Nanobody replacements against a PqqD family chaperone from Metabacillus fastidiosus

The target was a PqqD family chaperone of lasso peptide biosynthesis from Metabacillus fastidiosus, possibly a single domain of it. The site combined a stretch of strands with neighbouring helices and a loop.

Target sequence: MEQILELPLNTQIVRSEGFVASDMDGEKVMMSIANGKYYNLGETGGVIWDFLQSPVSINQIVTKLMSEYDVEERVCREEVLSFLVLLYKEGLVKTNQKEDR

Starting nanobody sequence: QVQLQESGGGSVQPGGSLTLSCAASGYTLVFFNLGWFRQAPGKENEGVAAIEAVYGDTTYADSVKGRFTISRDNAKDTVYLRMNSLKPEDTAIYYCASRGPFNFRGRPKYYWGQGTQVTVSS

The predicted pose of the binder on its target:
């Protein structure tokens, strides 16, 4: 998928199956069962990953993170969106909305 | 642990070309912003080129624009610096660097390679 995807703020997002996760010194480390790739999601990314065990929207993720972190809403929204785009492009998450292509 | 290893340095005459590579071991680089820095003898570190993770946007130091190209191959966990039209002032140790995942409770970790020498002289 070569085009840049945008994730609407009300889109429900959930983690994909096929990955094994472990916490290592507060960071989430994951391995793809299919190809053995290792991912380090970091500390905050790991918290997001835990939220994604059930379908949630970007707005819900931002709200939850702002309850846990002292972060400005604009910064939080920007980082969350960028992170979720990367997860989606790598196949670590999926959406409940059909792409318009 | 993430380890970064540069290669491809060497000696070249002015006007020549070199391509530097930086391979990562450990975690995939997919979530990392990547860059090249250099340090010439007696000078401070200088950022040369960067490529961001999300959309691959690139930035360059003015001194190398139009001559150097950064690229990344996430399948190989490798970042490249193609250097054309090399000048004596490009002589330096070149380091690749990566910025780890974002972290609202602290600073992102940075990972550095050991460096590779590029020498441009007659």
């Amino acid at each position: 998928m070569e085009q840049i995807l945008e994730l609407p703020l009300n889109t429900q997002i959930v983690r994909s199956e096929g990955f094994v996760a472990s916490d290592m010194d507060g960071e989430k480390v994951m391995m793809s069962i299919a190809n053995g790739k290792y991912y380090n999601l970091g500390e905050t990314g790991g918290v997001i990953w835990d939220f994604l065990q059930s379908p949630v929207s970007i707005n819900q993720i931002v709200t939850k993170l702002m309850s846990e972190y002292d972060v400005e809403e604009r910064v939080c929204r920007e980082e969350v969106l960028s992170f979720l785009v990367l997860l989606y492009k790598e196949g670590l998450v999926k959406t409940n909305q059909k792409e318009d292509r | 642990q993430v380890q970064l290893q540069e290669s491809g340095g060497g000696s070249v005459q002015p006007g020549g070309s070199l391509t530097l590579s930086c391979a990562a071991s450990g975690y995939t680089l997919v979530f990392f912003n990547l860059g090249w820095f250099r340090q010439a003898p007696g000078k401070e570190n200088e950022g040369v080129a960067a490529i961001e993770a999300v959309y691959g946007d690139t930035t360059y130091a003015d001194s190398v624009k139009g001559r150097f190209t950064i690229s990344r191959d996430n399948a190989k966990d490798t970042v490249y610096l193609r250097m054309n039209s090399l000048k004596p002032e490009d002589t330096a140790i070149y380091y690749c660097a990566s910025r780890g995942p974002f972290n609202f409770r602290g600073r992102p970790k940075y990972y550095w390679g050991q460096g590779t020498q590029v020498t441009v002289s007659s």

Numbering runs sequentially along each chain, not by an antibody scheme. Every structure and effect here was computed from a prediction of the complex, and none was measured.

At the start, the nanobody's CDR1 lay along the target strand around Tyr38 and reached the helix bearing Leu86, which CDR2 also touched. CDR3 lay between target Thr44, Tyr69 and Phe83. Each mutant was built on the best design so far, the incumbent, and compared with it. Replacements are always in the nanobody, and the residues they touch are the target's.

Phe102Ser changed a CDR3 residue that packed against target Thr44, Glu79 and Phe83. Computed binding went down sharply, and no reliable complex was predicted. A small polar serine probably left bare the surface that the ring had covered.

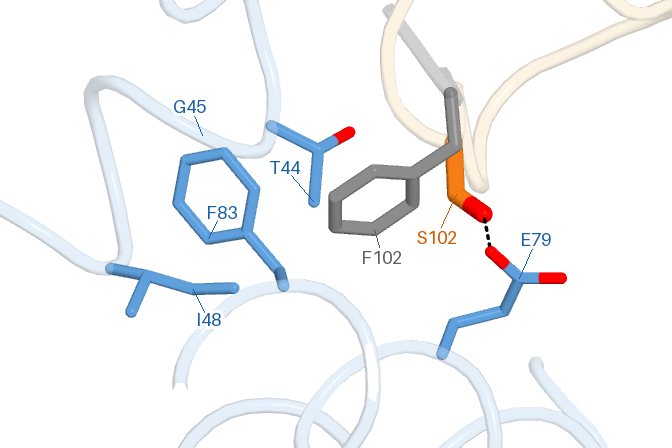
Phe102Ser, with the old side chain in gray, the new one in orange, and target residues including Thr44, Glu79 and Phe83 in blue. The close-ups each come from a single predicted structure, whose polar contacts are dashed; the discussion ignores those that don't recur across predictions.

Tyr27Trp + Val54Tyr + Tyr110Lys touched all three CDRs. Tyr27 lay on target Val29, Tyr38 and Asn40. Val54 met Ser82, Val85 and Leu86, with a backbone hydrogen bond to Lys89, while Tyr110 had no lasting contact. Computed binding went down. The mutant's placement was uncertain, and the loss could not be assigned to any one replacement.

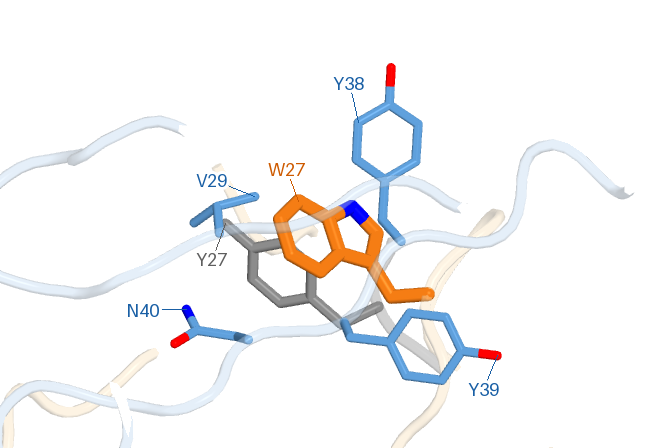
Tyr27Trp beside target Val29, Tyr38, Tyr39 and Asn40.

Val30Met lengthened a CDR1 side chain that rested on target Glu90. This lowered computed binding and left no trustworthy arrangement of the two chains. The spot may suit a compact side chain better than a long one.

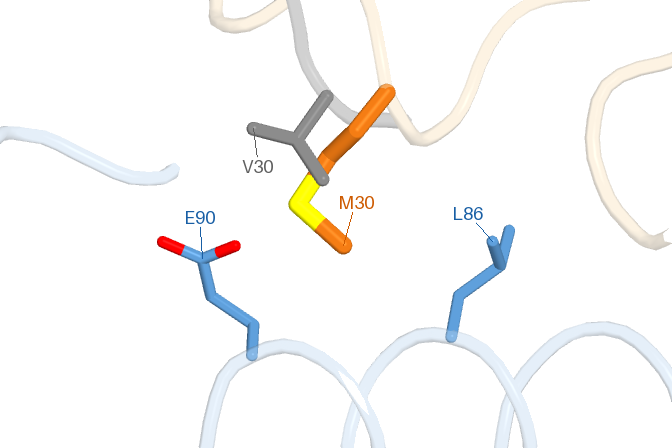
Val30Met near target Leu86 and Glu90.

Asn103Ala removed an amide in CDR3 that only grazed target Glu43 and Thr44. Computed binding fell, and the docking became unreliable. Such faint contacts do not explain the loss, though the asparagine may have helped shape the loop.

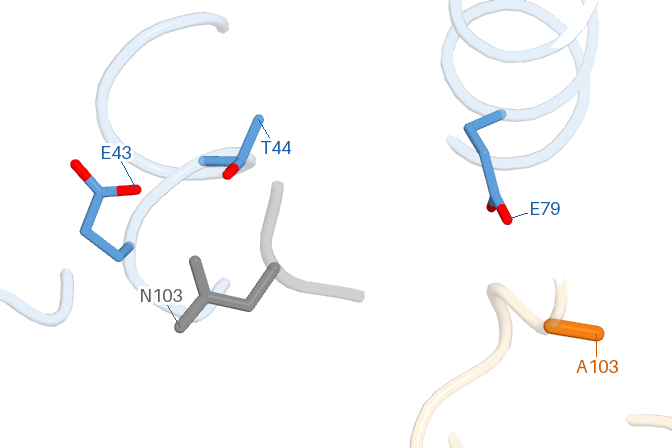
Asn103Ala, overlaid on the incumbent's pose, with target Glu43, Thr44 and Glu79.

In Gly26Glu + Tyr55Phe + Arg105Gln, the CDR1 glycine had brushed target Tyr38 and the CDR2 tyrosine had packed on Ile4. The CDR3 arginine had formed a salt bridge with Glu43 and leaned on Tyr69. Computed binding went down, with no dependable model of the complex. Removing a positive charge and adding a negative one could be costly against this acidic target, but the replacements were not tested separately.

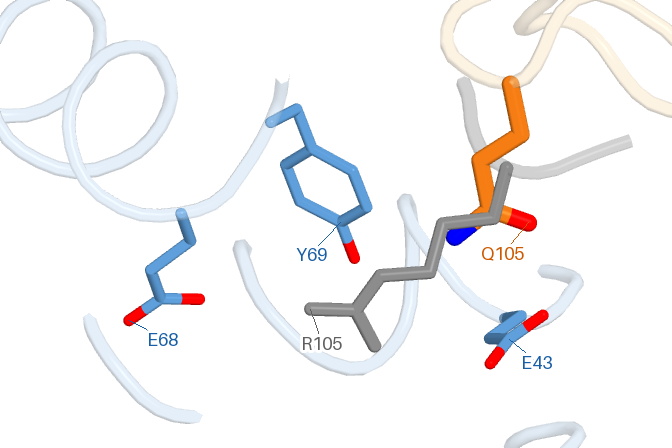
Arg105Gln near target Glu43, Glu68 and Tyr69.

Phe102Leu put an aliphatic side chain in place of the ring lying on target Thr44, Glu79 and Phe83. Computed binding dropped, and the predicted placement was doubtful. The loss was smaller than with serine, suggesting that hydrophobic bulk helped but was not enough in this loop.

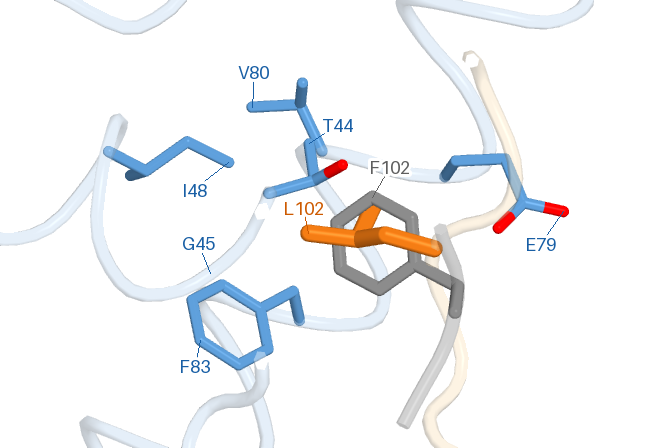
Phe102Leu among target Thr44, Glu79, Val80 and Phe83.

Tyr27Trp + Phe102Ile enlarged the CDR1 ring over target Val29, Tyr38 and Asn40, and placed a beta-branched residue where Phe102 met Thr44, Glu79 and Phe83. Computed binding went down. No convincing complex emerged to show which replacement was responsible, and the starting design remained the incumbent.

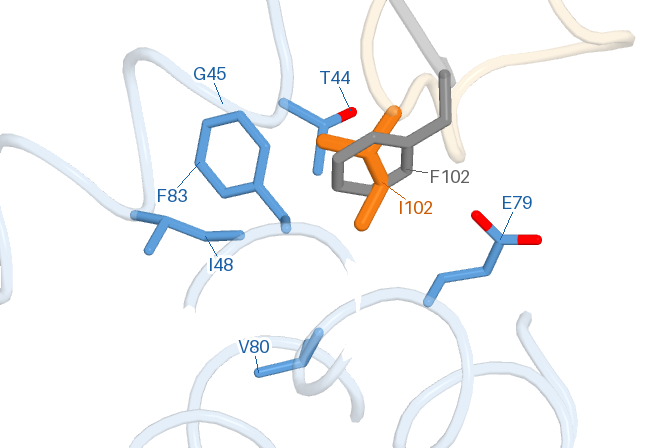
Phe102Ile among target Thr44, Glu79, Val80 and Phe83.

Tyr27Trp + Pro101Ala + Phe102Ile repeated that pair and also replaced the CDR3 proline, which packed on target Leu41 and Gly42. Computed binding went up, and this mutant became the incumbent. Trp27 added target Tyr39 to its contacts and Ile102 added Val80, while Ala101 only skimmed Glu79 and Leu86. Nanobody Phe31 gained Phe83, Phe32 gained Asn40 and Arg105 packed against Glu43, although Val54 lost its bond to Lys89. Only Pro101Ala separated this mutant from the previous one, so it made the difference in this background. Removing the proline's backbone constraint may have let isoleucine settle between the helices.

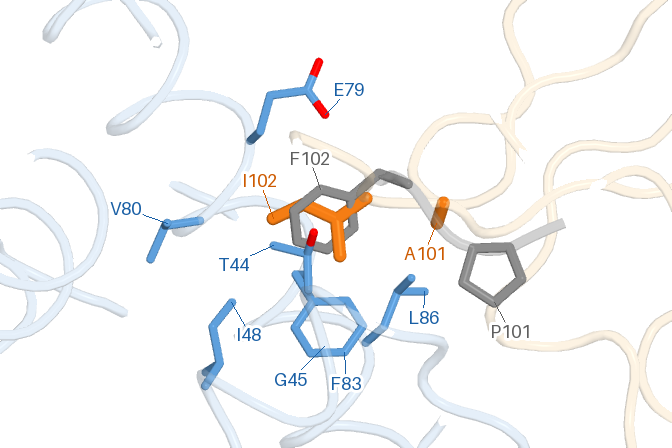
Pro101Ala and Phe102Ile with target Thr44, Glu79, Val80, Phe83 and Leu86.

Thr28Ser took a methyl group from a CDR1 residue that touched target Lys37 and shared a backbone hydrogen bond with Tyr38. Computed binding rose, and the replacement was kept. Ser28 held both contacts and added Tyr39. Nanobody Gly26 formed another backbone bond with Tyr38, Gln1 bonded to Asn40, and Phe31 reached Glu90. The smaller residue probably let CDR1 pair more closely with the target strand.

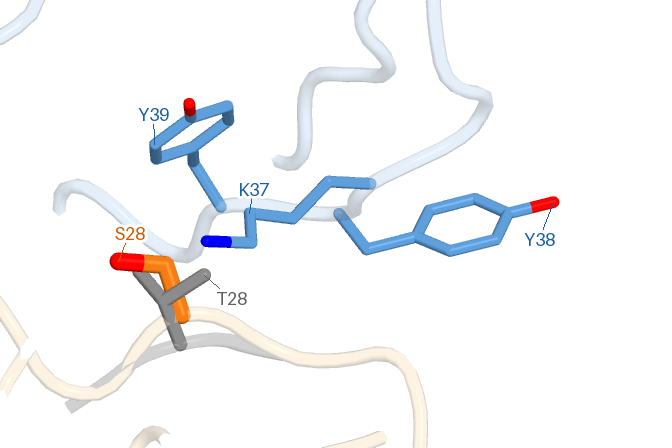
Thr28Ser alongside target Lys37, Tyr38 and Tyr39.

Ala101Gly removed a CDR3 methyl group that was in only light contact with target Glu79 and Leu86. Computed binding went down steeply. Gly101 retained just a faint touch on Glu79, while nanobody Gln1 lost Asn40 and Phe31 lost Glu90. Glycine may have made the loop too flexible, with alanine offering a middle ground between it and proline.

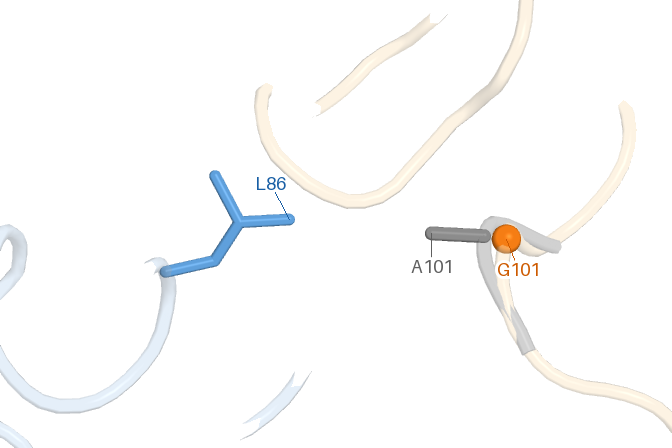
Ala101Gly near target Leu86.

Phe31Val + Phe32Gln + Ile102Glu changed three hydrophobic residues. Phe31 sat among target Tyr39, Leu41, Phe83, Leu86, Leu87, Glu90 and Leu92. Phe32 lay on Asn40, and Ile102 on Thr44, Glu79, Val80 and Phe83. The result was a large fall in computed binding, with no credible placement. Shrinking the ring at 31 and putting an acid beside Glu79 were both plausible causes, though neither was isolated.

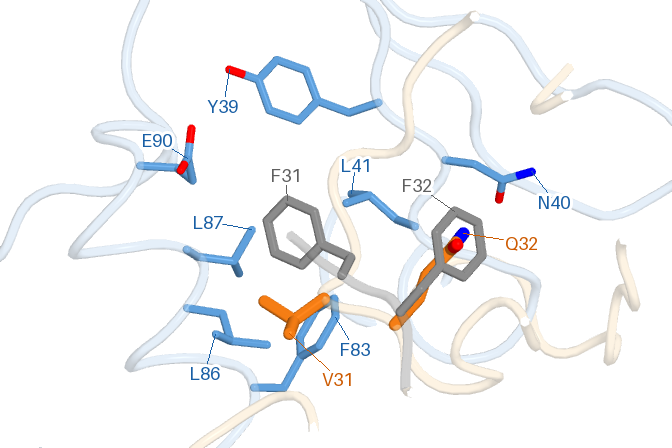
Phe31Val and Phe32Gln, overlaid on the incumbent's pose, with target Tyr39, Asn40, Leu41, Phe83 and Leu86.

Trp27Tyr + Tyr55Leu restored the original CDR1 residue where tryptophan covered target Val29, Tyr38, Tyr39 and Asn40, and replaced a CDR2 tyrosine that by then only brushed Ser82. Computed binding declined. Tyr27 missed Val29, and Leu55 packed on Ile4. Nanobody Gly26 lost its backbone bond to Tyr38, Ser28 lost Lys37, and Phe31 lost Glu90. These losses suggest that the larger ring steadied CDR1, although Leu55 may have contributed to the decline.

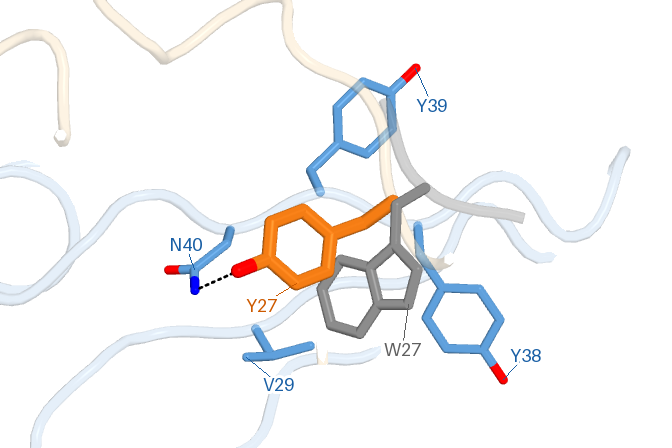
Trp27Tyr over target Val29, Tyr38, Tyr39 and Asn40.

Val54Phe enlarged a CDR2 residue resting on target Ser82 and Leu86. Computed binding went up, giving a new incumbent. Phe54 kept both partners and extended to Glu79 and Phe83, and nanobody Tyr55 gained a hydrogen bond to Ser82. Ser28 lost target Lys37, and Phe104 lost Leu65. The ring probably helped by covering more of the helix face. Tyrosine here had been part of a losing mutant, but with other replacements and a different CDR3.

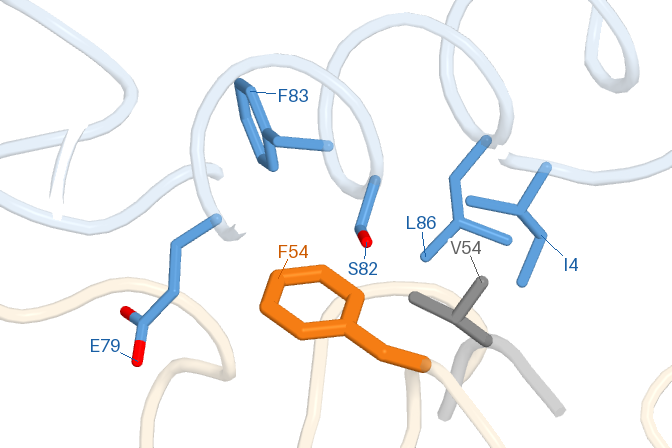
Val54Phe against target Glu79, Ser82, Phe83 and Leu86.

Trp27Tyr + Phe104Arg + Gly106Pro paired the smaller ring over the target strand with two CDR3 changes. Phe104 packed on target Thr44, Tyr69, Val71, Cys76 and Glu79, with a backbone hydrogen bond to Thr44, whereas Gly106 had no persistent contact. Computed binding plunged, and the complex could not be modelled reliably. Arginine likely suited that largely nonpolar pocket poorly, but the proline or tyrosine could also have hurt.

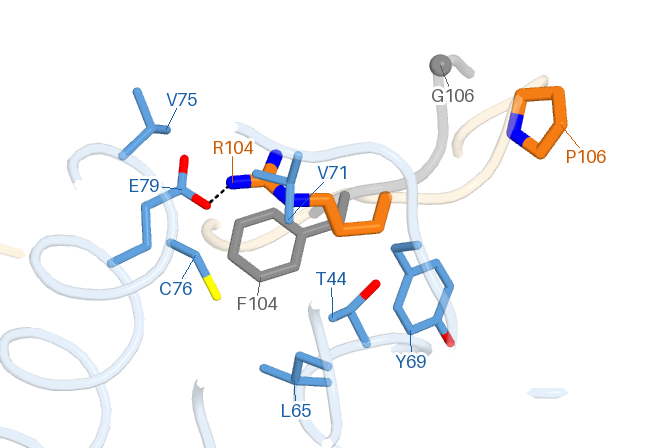
Phe104Arg and Gly106Pro with target Thr44, Tyr69, Val71, Cys76 and Glu79.

Phe104Val + Tyr111Arg shrank the same pocket residue and replaced a CDR3 tyrosine that packed on target Glu27 and hydrogen bonded to it and to Asn40. Computed binding went far down. Val104 kept only Cys76 and Glu79, losing even the backbone bond to Thr44. Arg111 formed a salt bridge with target Glu27, and Asn103 made a backbone bond to Glu79. However, nanobody Gln1 lost Asn40, Phe54 lost Glu79, and Tyr55 lost Ser82. The new polar contacts apparently could not make up for an underfilled pocket and these other losses.

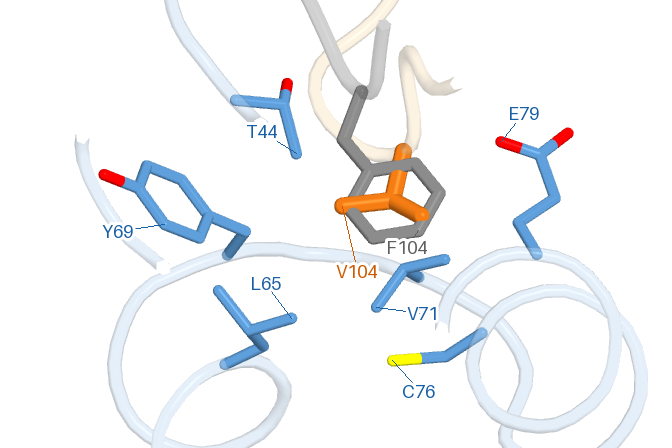
Phe104Val among target Thr44, Tyr69, Val71, Cys76 and Glu79.

Gly100Asn + Tyr111Phe gave a side chain to a CDR3 position with no stable contact, and removed the hydroxyl from the tyrosine bonded to target Glu27 and Asn40. Computed binding increased, and both replacements were carried forward. Asn100 hydrogen bonded to the backbone of Asn40, while Phe111 barely reached its former partners. Nanobody Phe31 lost Glu90, and Phe32 lost Asn40. The new bond may have anchored CDR3 to the strand, but the two effects were not separated.

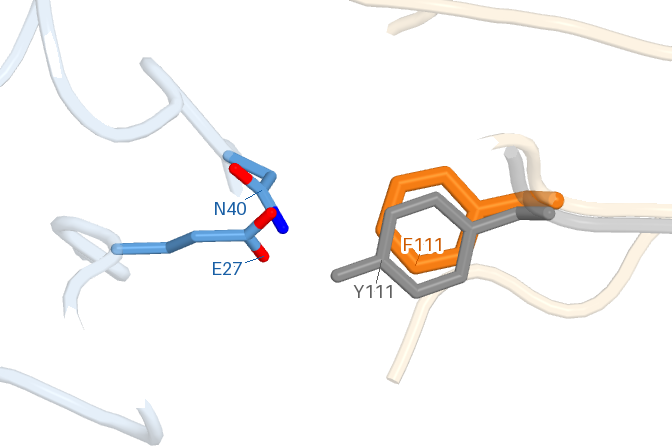
Tyr111Phe near target Glu27 and Asn40.

Val30Phe placed a ring where the CDR1 valine met target Leu86 and Glu90. Computed binding went down. Phe30 kept both contacts and added Lys89, so the contacts alone do not explain the loss. As with methionine, extra bulk seemed unhelpful beside these charged residues.

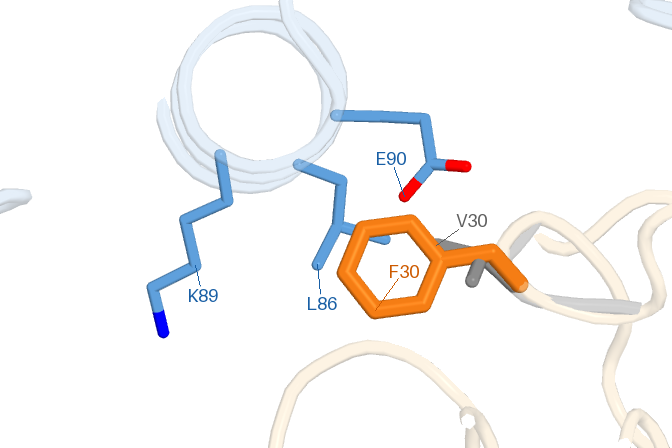
Val30Phe beside target Leu86, Lys89 and Glu90.

The best design overall was the Gly100Asn + Tyr111Phe mutant, which differed from the start by Tyr27Trp + Thr28Ser + Val54Phe + Gly100Asn + Pro101Ala + Phe102Ile + Tyr111Phe. Its computed binding was far above the starting design's, and its interface was predicted with confidence.

Final nanobody sequence: QVQLQESGGGSVQPGGSLTLSCAASGWSLVFFNLGWFRQAPGKENEGVAAIEAFYGDTTYADSVKGRFTISRDNAKDTVYLRMNSLKPEDTAIYYCASRNAINFRGRPKYFWGQGTQVTVSS

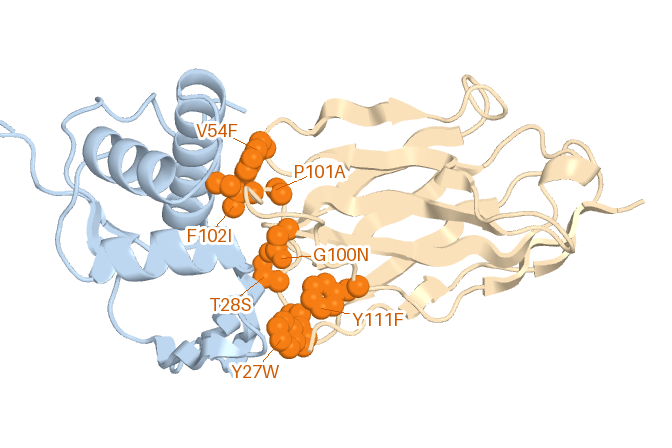
The final complex, with the target in pale blue, the nanobody in pale orange, and side chains that differ from the start as orange spheres.

The predictions favored a binder that paired with the target strand and covered the hydrophobic surfaces beside it. Along the strand, nanobody Gly26 and a small Ser28 made backbone bonds to Tyr38, a broad Trp27 reached across to Val29, and Gln1 and Asn100 bonded to Asn40. On the helices, aromatic Phe31 sat among target Leu41, Phe83, Leu86 and Leu87, Phe54 covered Glu79 through Leu86, and Phe104 filled the pocket by Tyr69, Val71 and Cys76. Position 102 favored a hydrophobic side chain, with isoleucine succeeding only alongside Ala101. Polar contacts completed the modelled interface: nanobody Tyr55 with Ser82, Arg105 with Glu43, and framework Asp77 with Lys37.

The predictions disfavored bulk at nanobody position 30, glycine at 101, serine at 102 and alanine at 103. Mutants that gave up the ring at 31 or 104 also fared much worse, always with other replacements present, and even a new salt bridge did not offset one such loss.